# Nanobody changes against a GntR-type helix-turn-helix domain

The site on this HTH gntR-type domain-containing protein from Actinomyces graevenitzii mixes charged side chains, small polar groups and hydrophobic patches across helices and loops. A binder has to cover the nonpolar surfaces while giving buried polar groups suitable partners.

Target sequence: MRIDDTRPIWIQLAEIFRARITDGTWKPGQKIPSVRDLAIEASTNPNTVQRALAALDEEGLTVPKRTAGRFVATNDVALHALRKANAQAAADAYISACRALGVEREQAHSLIDERWDADT

Starting nanobody: QVQLQESGGGLVQAGGSLRLSCAVSGSILRKYTMGWYRQAPGKQREFVASIDVSGDTFYRDSVKGRFTISRDNAKNTVYLQMNSLKPEDTAVYYCNADPPPGADTPTGSQYWGQGTQVTVSS

Backbone model:
């Protein structure tokens, strides 16, 4: 897990945890590691991990269960919304970079098809 | 304005002890999780120890049993007692203040000191 000092640690952790949910590392209904285990993994204090997880709870991506731990939500509405928002943000970043380089819409679209299957 | 100022660093032989202090300005000591991080040259800043508002402590595994974090609310100071020091403990040590979950200012409220150098010679 890689954390830098240019942004609040809890924000970076929340991004990492969201990515684990969207890429399937943490599956719907799965018990996620404890706050203490995550603090060790992230090399940070448990308070910072709790802030990140509280954000995921508020977004509907995780559900705390008092004595059983915290689980990835089984309701896929929040997960689909997150994936769509992430894909849209990635598309916006790509379009912005293309415009800065003078790449036209047709070329930008063709590059997506060219690259889609080229990588490992 | 919150300011964190570390002191107590220096040069010490392996097996020795140092006590770091973090003077906290402002009224945040009882409200924030206080902690220590360290950074060796060319490495990422890493967590060392923390103490929350309830007084519960948490330590990096490599320092458990050797380091003790504490606070003195009357003196507005956080301490790190470092015993049985090893050359791998050599780093700049930073004091940190982190608000608890659900605090009013979640994005901009984290505070760092300027750091104090600890050097452990073999």
């Amino acid at each position: 897990m890689r954390i830098d000092d240019t942004r609040p640690i809890w924000i970076q952790l929340a991004e990492i945890f969201r990515a684990r949910i969207t890429d399937g590392t943490w599956k719907p209904g799965q018990k996620i590691p404890s706050v203490r285990d995550l603090a060790i993994e992230a090399s940070t204090n448990p308070n910072t991990v709790q802030r990140a997880l509280a954000a995921l709870d508020e977004e509907g991506l995780t559900v705390p269960k008092r004595t059983a731990g915290r689980f990835v939500a089984t309701n896929d509405v929040a997960l689909h919304a997150l994936r769509k928002a992430n894909a849209q943000a990635a598309a916006d970043a790509y379009i912005s970079a293309c415009r800065a380089l003078g790449v036209e819409r047709e070329q930008a679209h063709s590059l997506i098809d060219e690259r889609w299957d080229a990588d490992t | 304005q919150v300011q964190l100022q570390e002191s107590g660093g220096g040069l010490v032989q392996a097996g020795g002890s140092l006590r770091l202090s973090c003077a906290v300005s402002g009224s945040i000591l009882r409200k924030y999780t206080m902690g220590w991080y360290r950074q060796a040259p060319g490495k990422q800043r890493e967590f060392v120890a923390s103490i929350d508002v309830s007084g519960d402590t948490f330590y990096r595994d490599s320092v458990k049993g050797r380091f003790t974090i504490s606070r003195d609310n009357a003196k507005n100071t956080v301490y790190l007692q470092m015993n049985s020091l090893k050359p791998e403990d050599t780093a700049v040590y930073y004091c940190n203040a982190d608000p608890p979950p659900g605090a009013d200012t979640p994005t901009g409220s984290q505070y760092w000191g300027q750091g104090t150098q600890v050097t452990v010679s073999s």

Numbering is sequential along each chain, with no antibody scheme. All structures and outcomes are computed, not measured, and each effect comes from comparing the scores of predicted interfaces. The parent is the best design so far. Residues belong to the nanobody unless marked as the target's.

## Trial 1: F58M, P106L, T107D

The variant scores far below the starting design. It has no reliable pose, so the cause is uncertain. Methionine removes a CDR2 ring that rests on target R36, A39 and P46, whereas the two CDR3 positions have little prior contact.

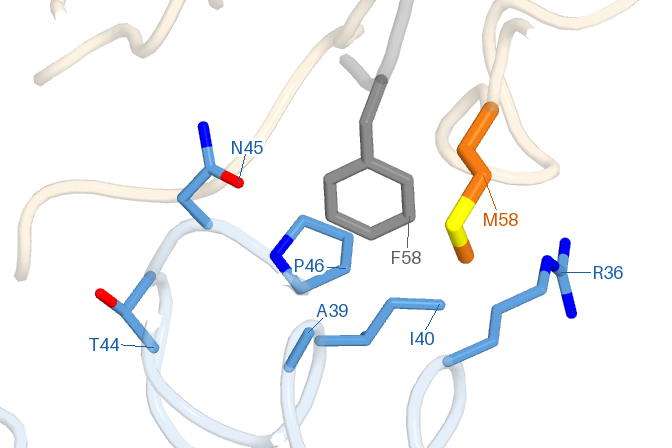
F58M beside target R36, A39 and P46, with the old side chain gray, the new one orange and target residues blue. Each close-up shows one of several predicted models, with close polar atoms joined by dashes; the text follows the consensus of the predictions, so the two can differ.

## Trial 2: K31L, P101V

This pair is superior by the score and becomes the parent. Position 31 in CDR1 has no lasting contact before or after. In CDR3, valine keeps proline's packing against target Q50 and R51 but not N47, and D98 loses its salt bridge to target R51. These contacts do not explain the gain.

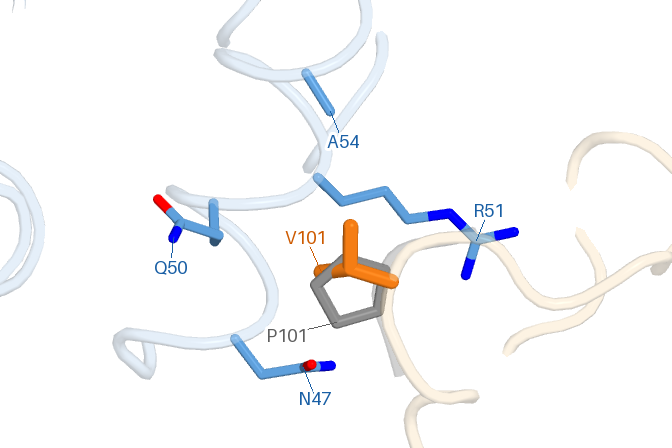
P101V with target N47, Q50 and R51.

## Trial 3: G102S, Q110D

These CDR3 changes score far below the parent and leave the pose unresolved. G102 has no stable contact and Q110 only grazes target P8 and I9, so the cause is unclear.

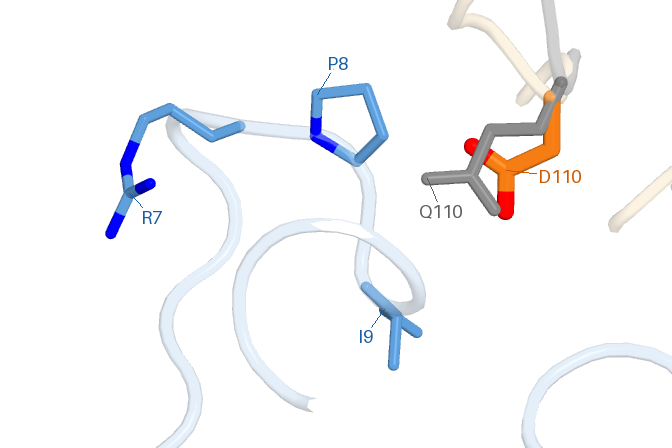
Q110D with target R7, P8 and I9.

## Trial 4: F58L, N96D, P99V

By the score, the result is greatly inferior, with no dependable pose. In the parent, F58 covers target R36, A39, I40 and P46, while N96 skims target N45. P99 lies against target R51 and hydrogen-bonds through its backbone to target N47. Any of the changes could be responsible.

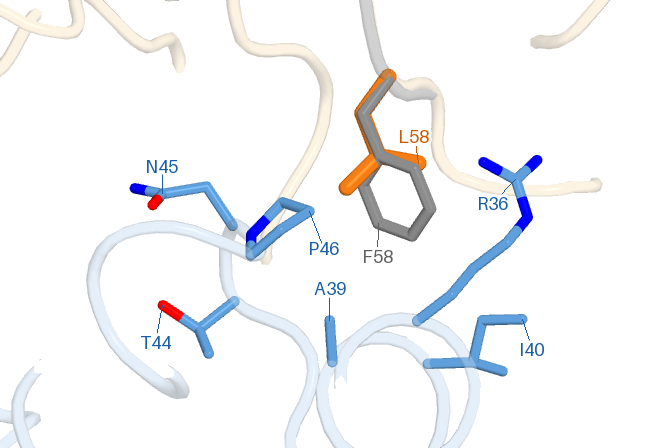
F58L, overlaid on the parent's pose, with target R36, A39, I40 and P46.

## Trial 5: F58Y, G108K

The combination falls far below the parent in score and yields no trustworthy pose. Tyrosine adds a hydroxyl at a largely nonpolar patch. Lysine adds bulk and charge in CDR3, where glycine only brushes target P8. Their effects cannot be separated.

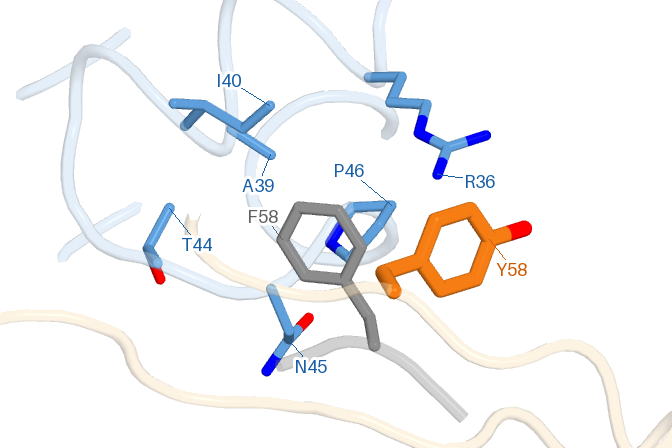
F58Y with target R36, A39, I40 and P46.

## Trial 6: T33A, P106Y

This variant scores above the parent and replaces it. Where proline has no steady contact, Y106 lies against target W10, R51, A54, A55 and E58, hydrogen-bonding to E58 and, through its backbone, to R51. A ring with a polar tip suits this mixed surface and probably drives the gain, though it is not tested alone.

A33 retains threonine's packing on target N47. Elsewhere, T107 meets target W10 and D98 regains its salt bridge.

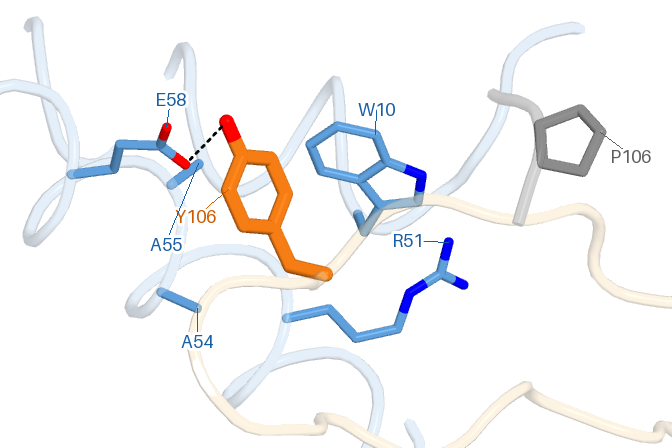
P106Y, with the old binder overlaid on the new pose, beside target W10, R51, A54, A55 and E58.

## Trial 7: P99E, V101T, G108D

The score drops far below the parent's, and no credible pose emerges. All three positions contact target R51, G108 by a backbone hydrogen bond. Acids near an arginine might seem attractive, but these changes may disturb the loop shape and nonpolar packing around it.

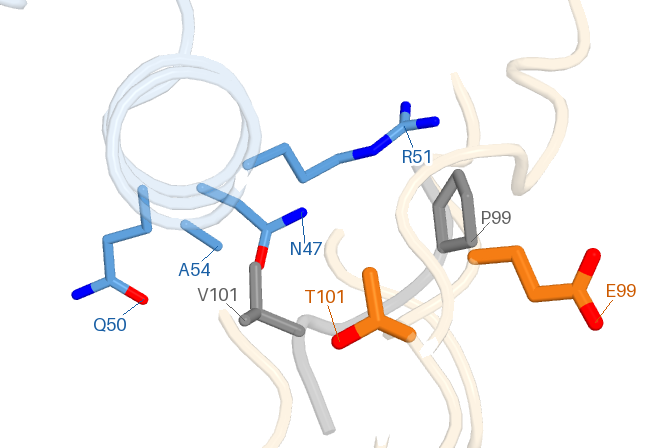
V101T and P99E, overlaid on the parent's pose, with target N47, Q50 and R51.

## Trial 8: D98E, P100D, S109P

The trio is superior by the score and is carried forward. E98 keeps aspartate's hydrogen bonds to target N47 and T48 and its salt bridge to target R51, and its longer chain adds packing against T48 and R51. That plausibly helps, although the changes are not isolated.

Position 100 still only grazes target N47, and 109 stays out of contact. V101 gains a backbone hydrogen bond to target N47, and framework R45 pairs with target D5.

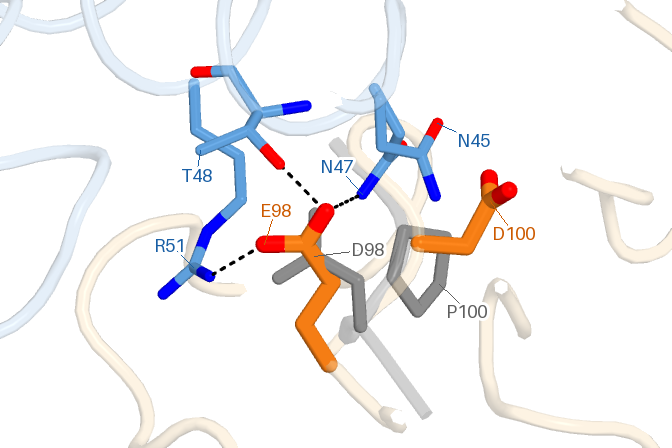
D98E and P100D with target N47, T48 and R51.

## Trial 9: G35D, Y106W, Q110F

Together these score far below the parent. D35 gains a hydrogen bond to target N45, and F110 gains packing on target R7 and P8. However, W106 keeps only the packing on target W10 and R51, losing tyrosine's hydrogen bonds and its reach to target A54, A55 and E58. Aromatic character alone appears insufficient.

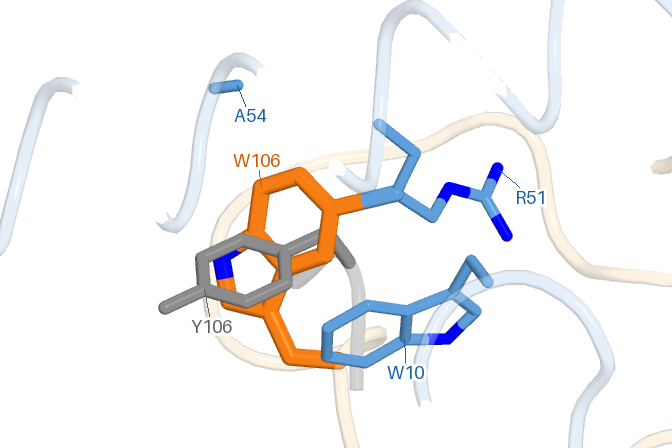
Y106W, with the old binder overlaid on the new pose, beside target W10, R51 and A54.

## Trial 10: T107N, G108L

The pair is far inferior by the score. N107 gives up threonine's contact with target W10. L108 preserves the backbone bond to target R51, but E98 loses its hydrogen bonds to target N47 and the T48 backbone, suggesting a shift in the loop.

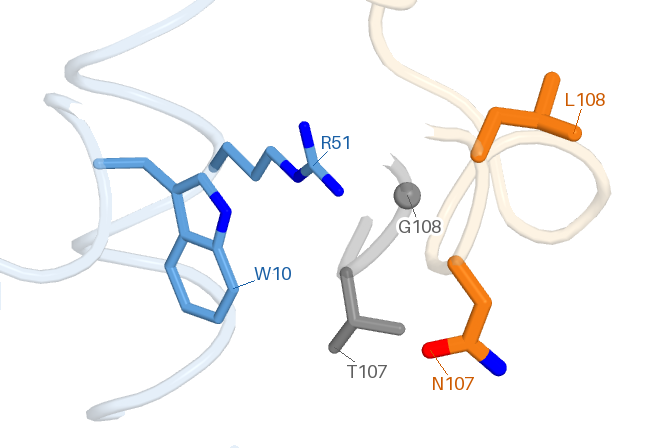
G108L and T107N with target W10 and R51.

## Trial 11: G35A, F58E, G108I

This set scores below the parent. A35 gains packing on target N45 as S50 loses it, and I108 keeps the backbone bond. Despite the nearby positive charge of target R36, E58 touches only target P46, so this patch appears to favor nonpolar coverage.

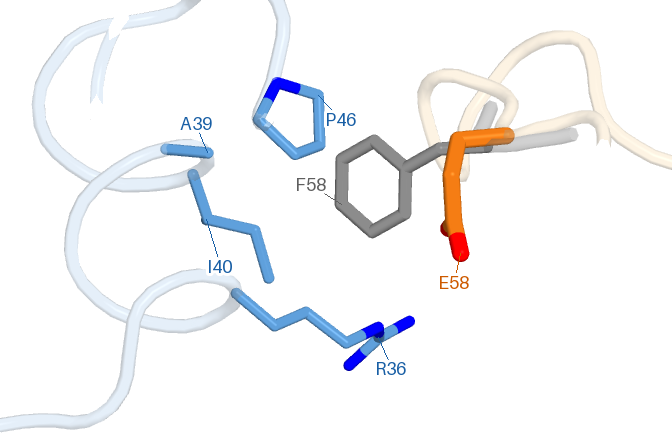
F58E with target R36, A39, I40 and P46.

## Trial 12: A33H, P99N, Q110I

The variant is much inferior by the score, and its pose is undetermined. Histidine may crowd target N47, which A33 touches, and asparagine removes proline's backbone constraint beside target R51. Q110 has only marginal contacts to lose.

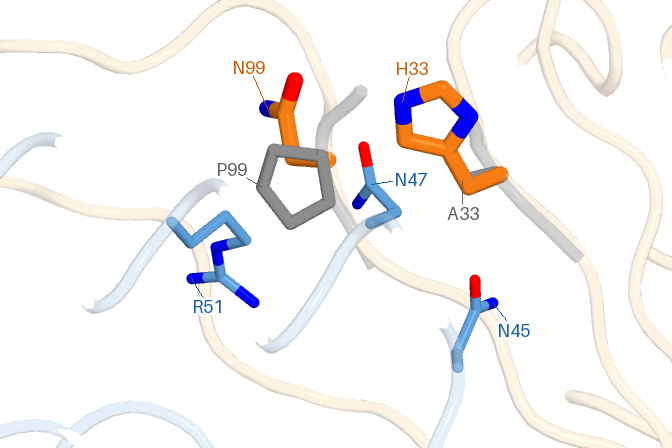
A33H and P99N, overlaid on the parent's pose, with target N45, N47 and R51.

## Trial 13: E98D, G108E

These changes score below the parent. D98 keeps the polar bonds but no longer packs against target R51. E108 retains the backbone bond without adding a salt bridge. Y106 loses packing on target A54 and E58, and T107 leaves target W10, consistent with a looser loop fit.

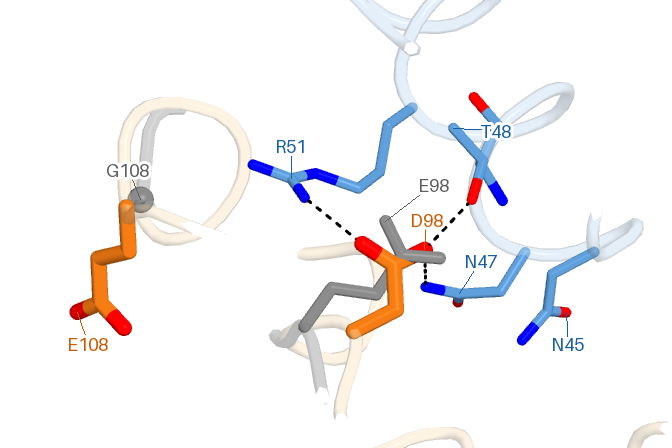
E98D and G108E with target N47, T48 and R51.

## Trial 14: F58Y, Y106R, G108S

By the score, this design is far inferior. R106 forms a salt bridge with target E58 but surrenders all of tyrosine's packing. Y58 reaches only target P46, while S108 holds the backbone bond. The new ion pair seems a poor exchange for the lost surface.

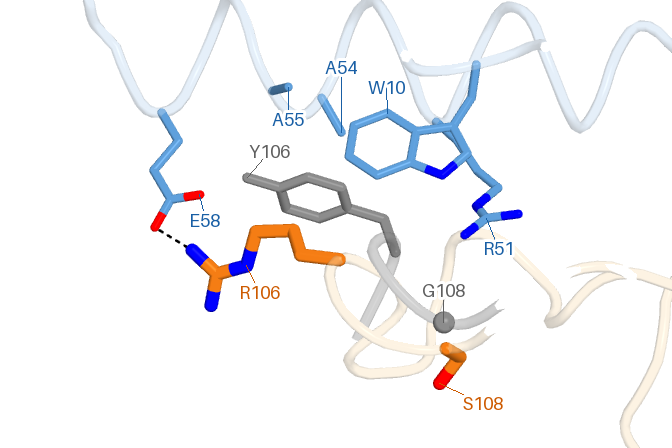
Y106R and G108S with target W10, R51, A54, A55 and E58.

## Trial 15: D104L, G108L

The result scores far below the parent. Position 104 has no stable contact in either form. L108 now loses the backbone bond to target R51, and Y106 no longer packs against target R51 or A55. Glycine's small size or flexibility may help seat this loop.

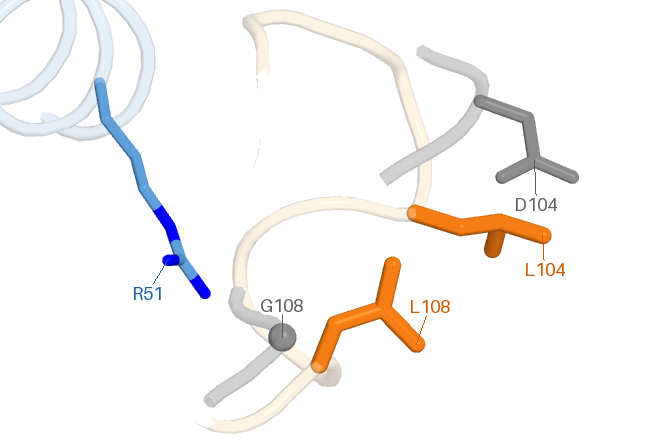
G108L and D104L with target R51.

## Trial 16: F58L, Y106D

This pair is greatly inferior by the score. L58 touches the same target residues as phenylalanine, whereas D106 merely grazes target R51. Losing tyrosine is the likelier cause, although framework F47 also loses its backbone-to-backbone bond with target S43.

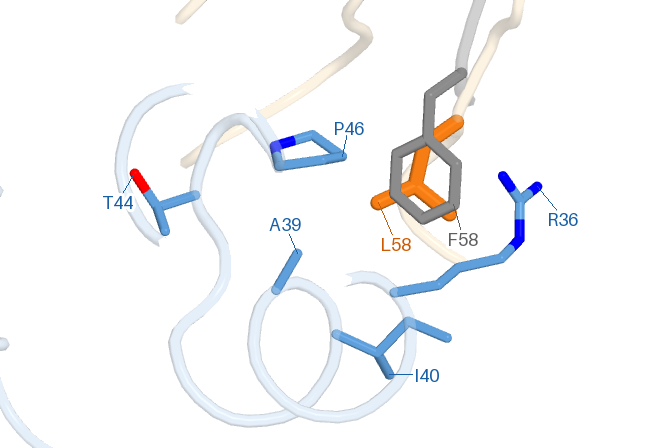
F58L with target R36, A39, I40 and P46.

## Final design

The design from trial 8 is best overall. It carries K31L, T33A, D98E, P100D, P101V, P106Y and S109P, scores far above the start and has a confidently predicted interface.

Final sequence: QVQLQESGGGLVQAGGSLRLSCAVSGSILRLYAMGWYRQAPGKQREFVASIDVSGDTFYRDSVKGRFTISRDNAKNTVYLQMNSLKPEDTAVYYCNAEPDVGADTYTGPQYWGQGTQVTVSS

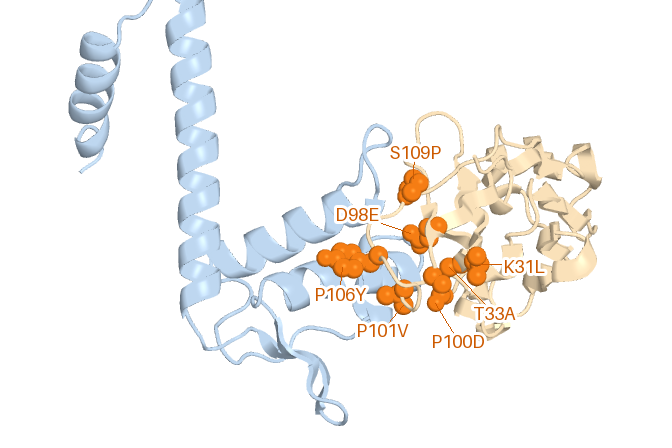
The final complex, with the target pale blue, the binder pale orange and side chains that differ from the start as orange spheres.

## What the target wants

The predictions favor a CDR3 fitted around target R51. This calls for an acid at 98, preferably glutamate, that also bonds to target N47 and T48, with compact nonpolar residues at 99 and 101. Tyrosine at 106 spans target W10 to E58, supported by T107 and G108.

Outside CDR3, the models favor a small residue at 33 and phenylalanine at 58 over target R36, A39, I40 and P46. Framework Y37 and F47 engage the target's S43–N45 loop, W112 covers target I9, and R45 pairs with target D5.

The predictions argue against trading ring packing for charge at 58 or 106. Every variant replacing F58, P99, Y106 or G108 scores lower, although each also carries other changes, so these preferences remain inferences.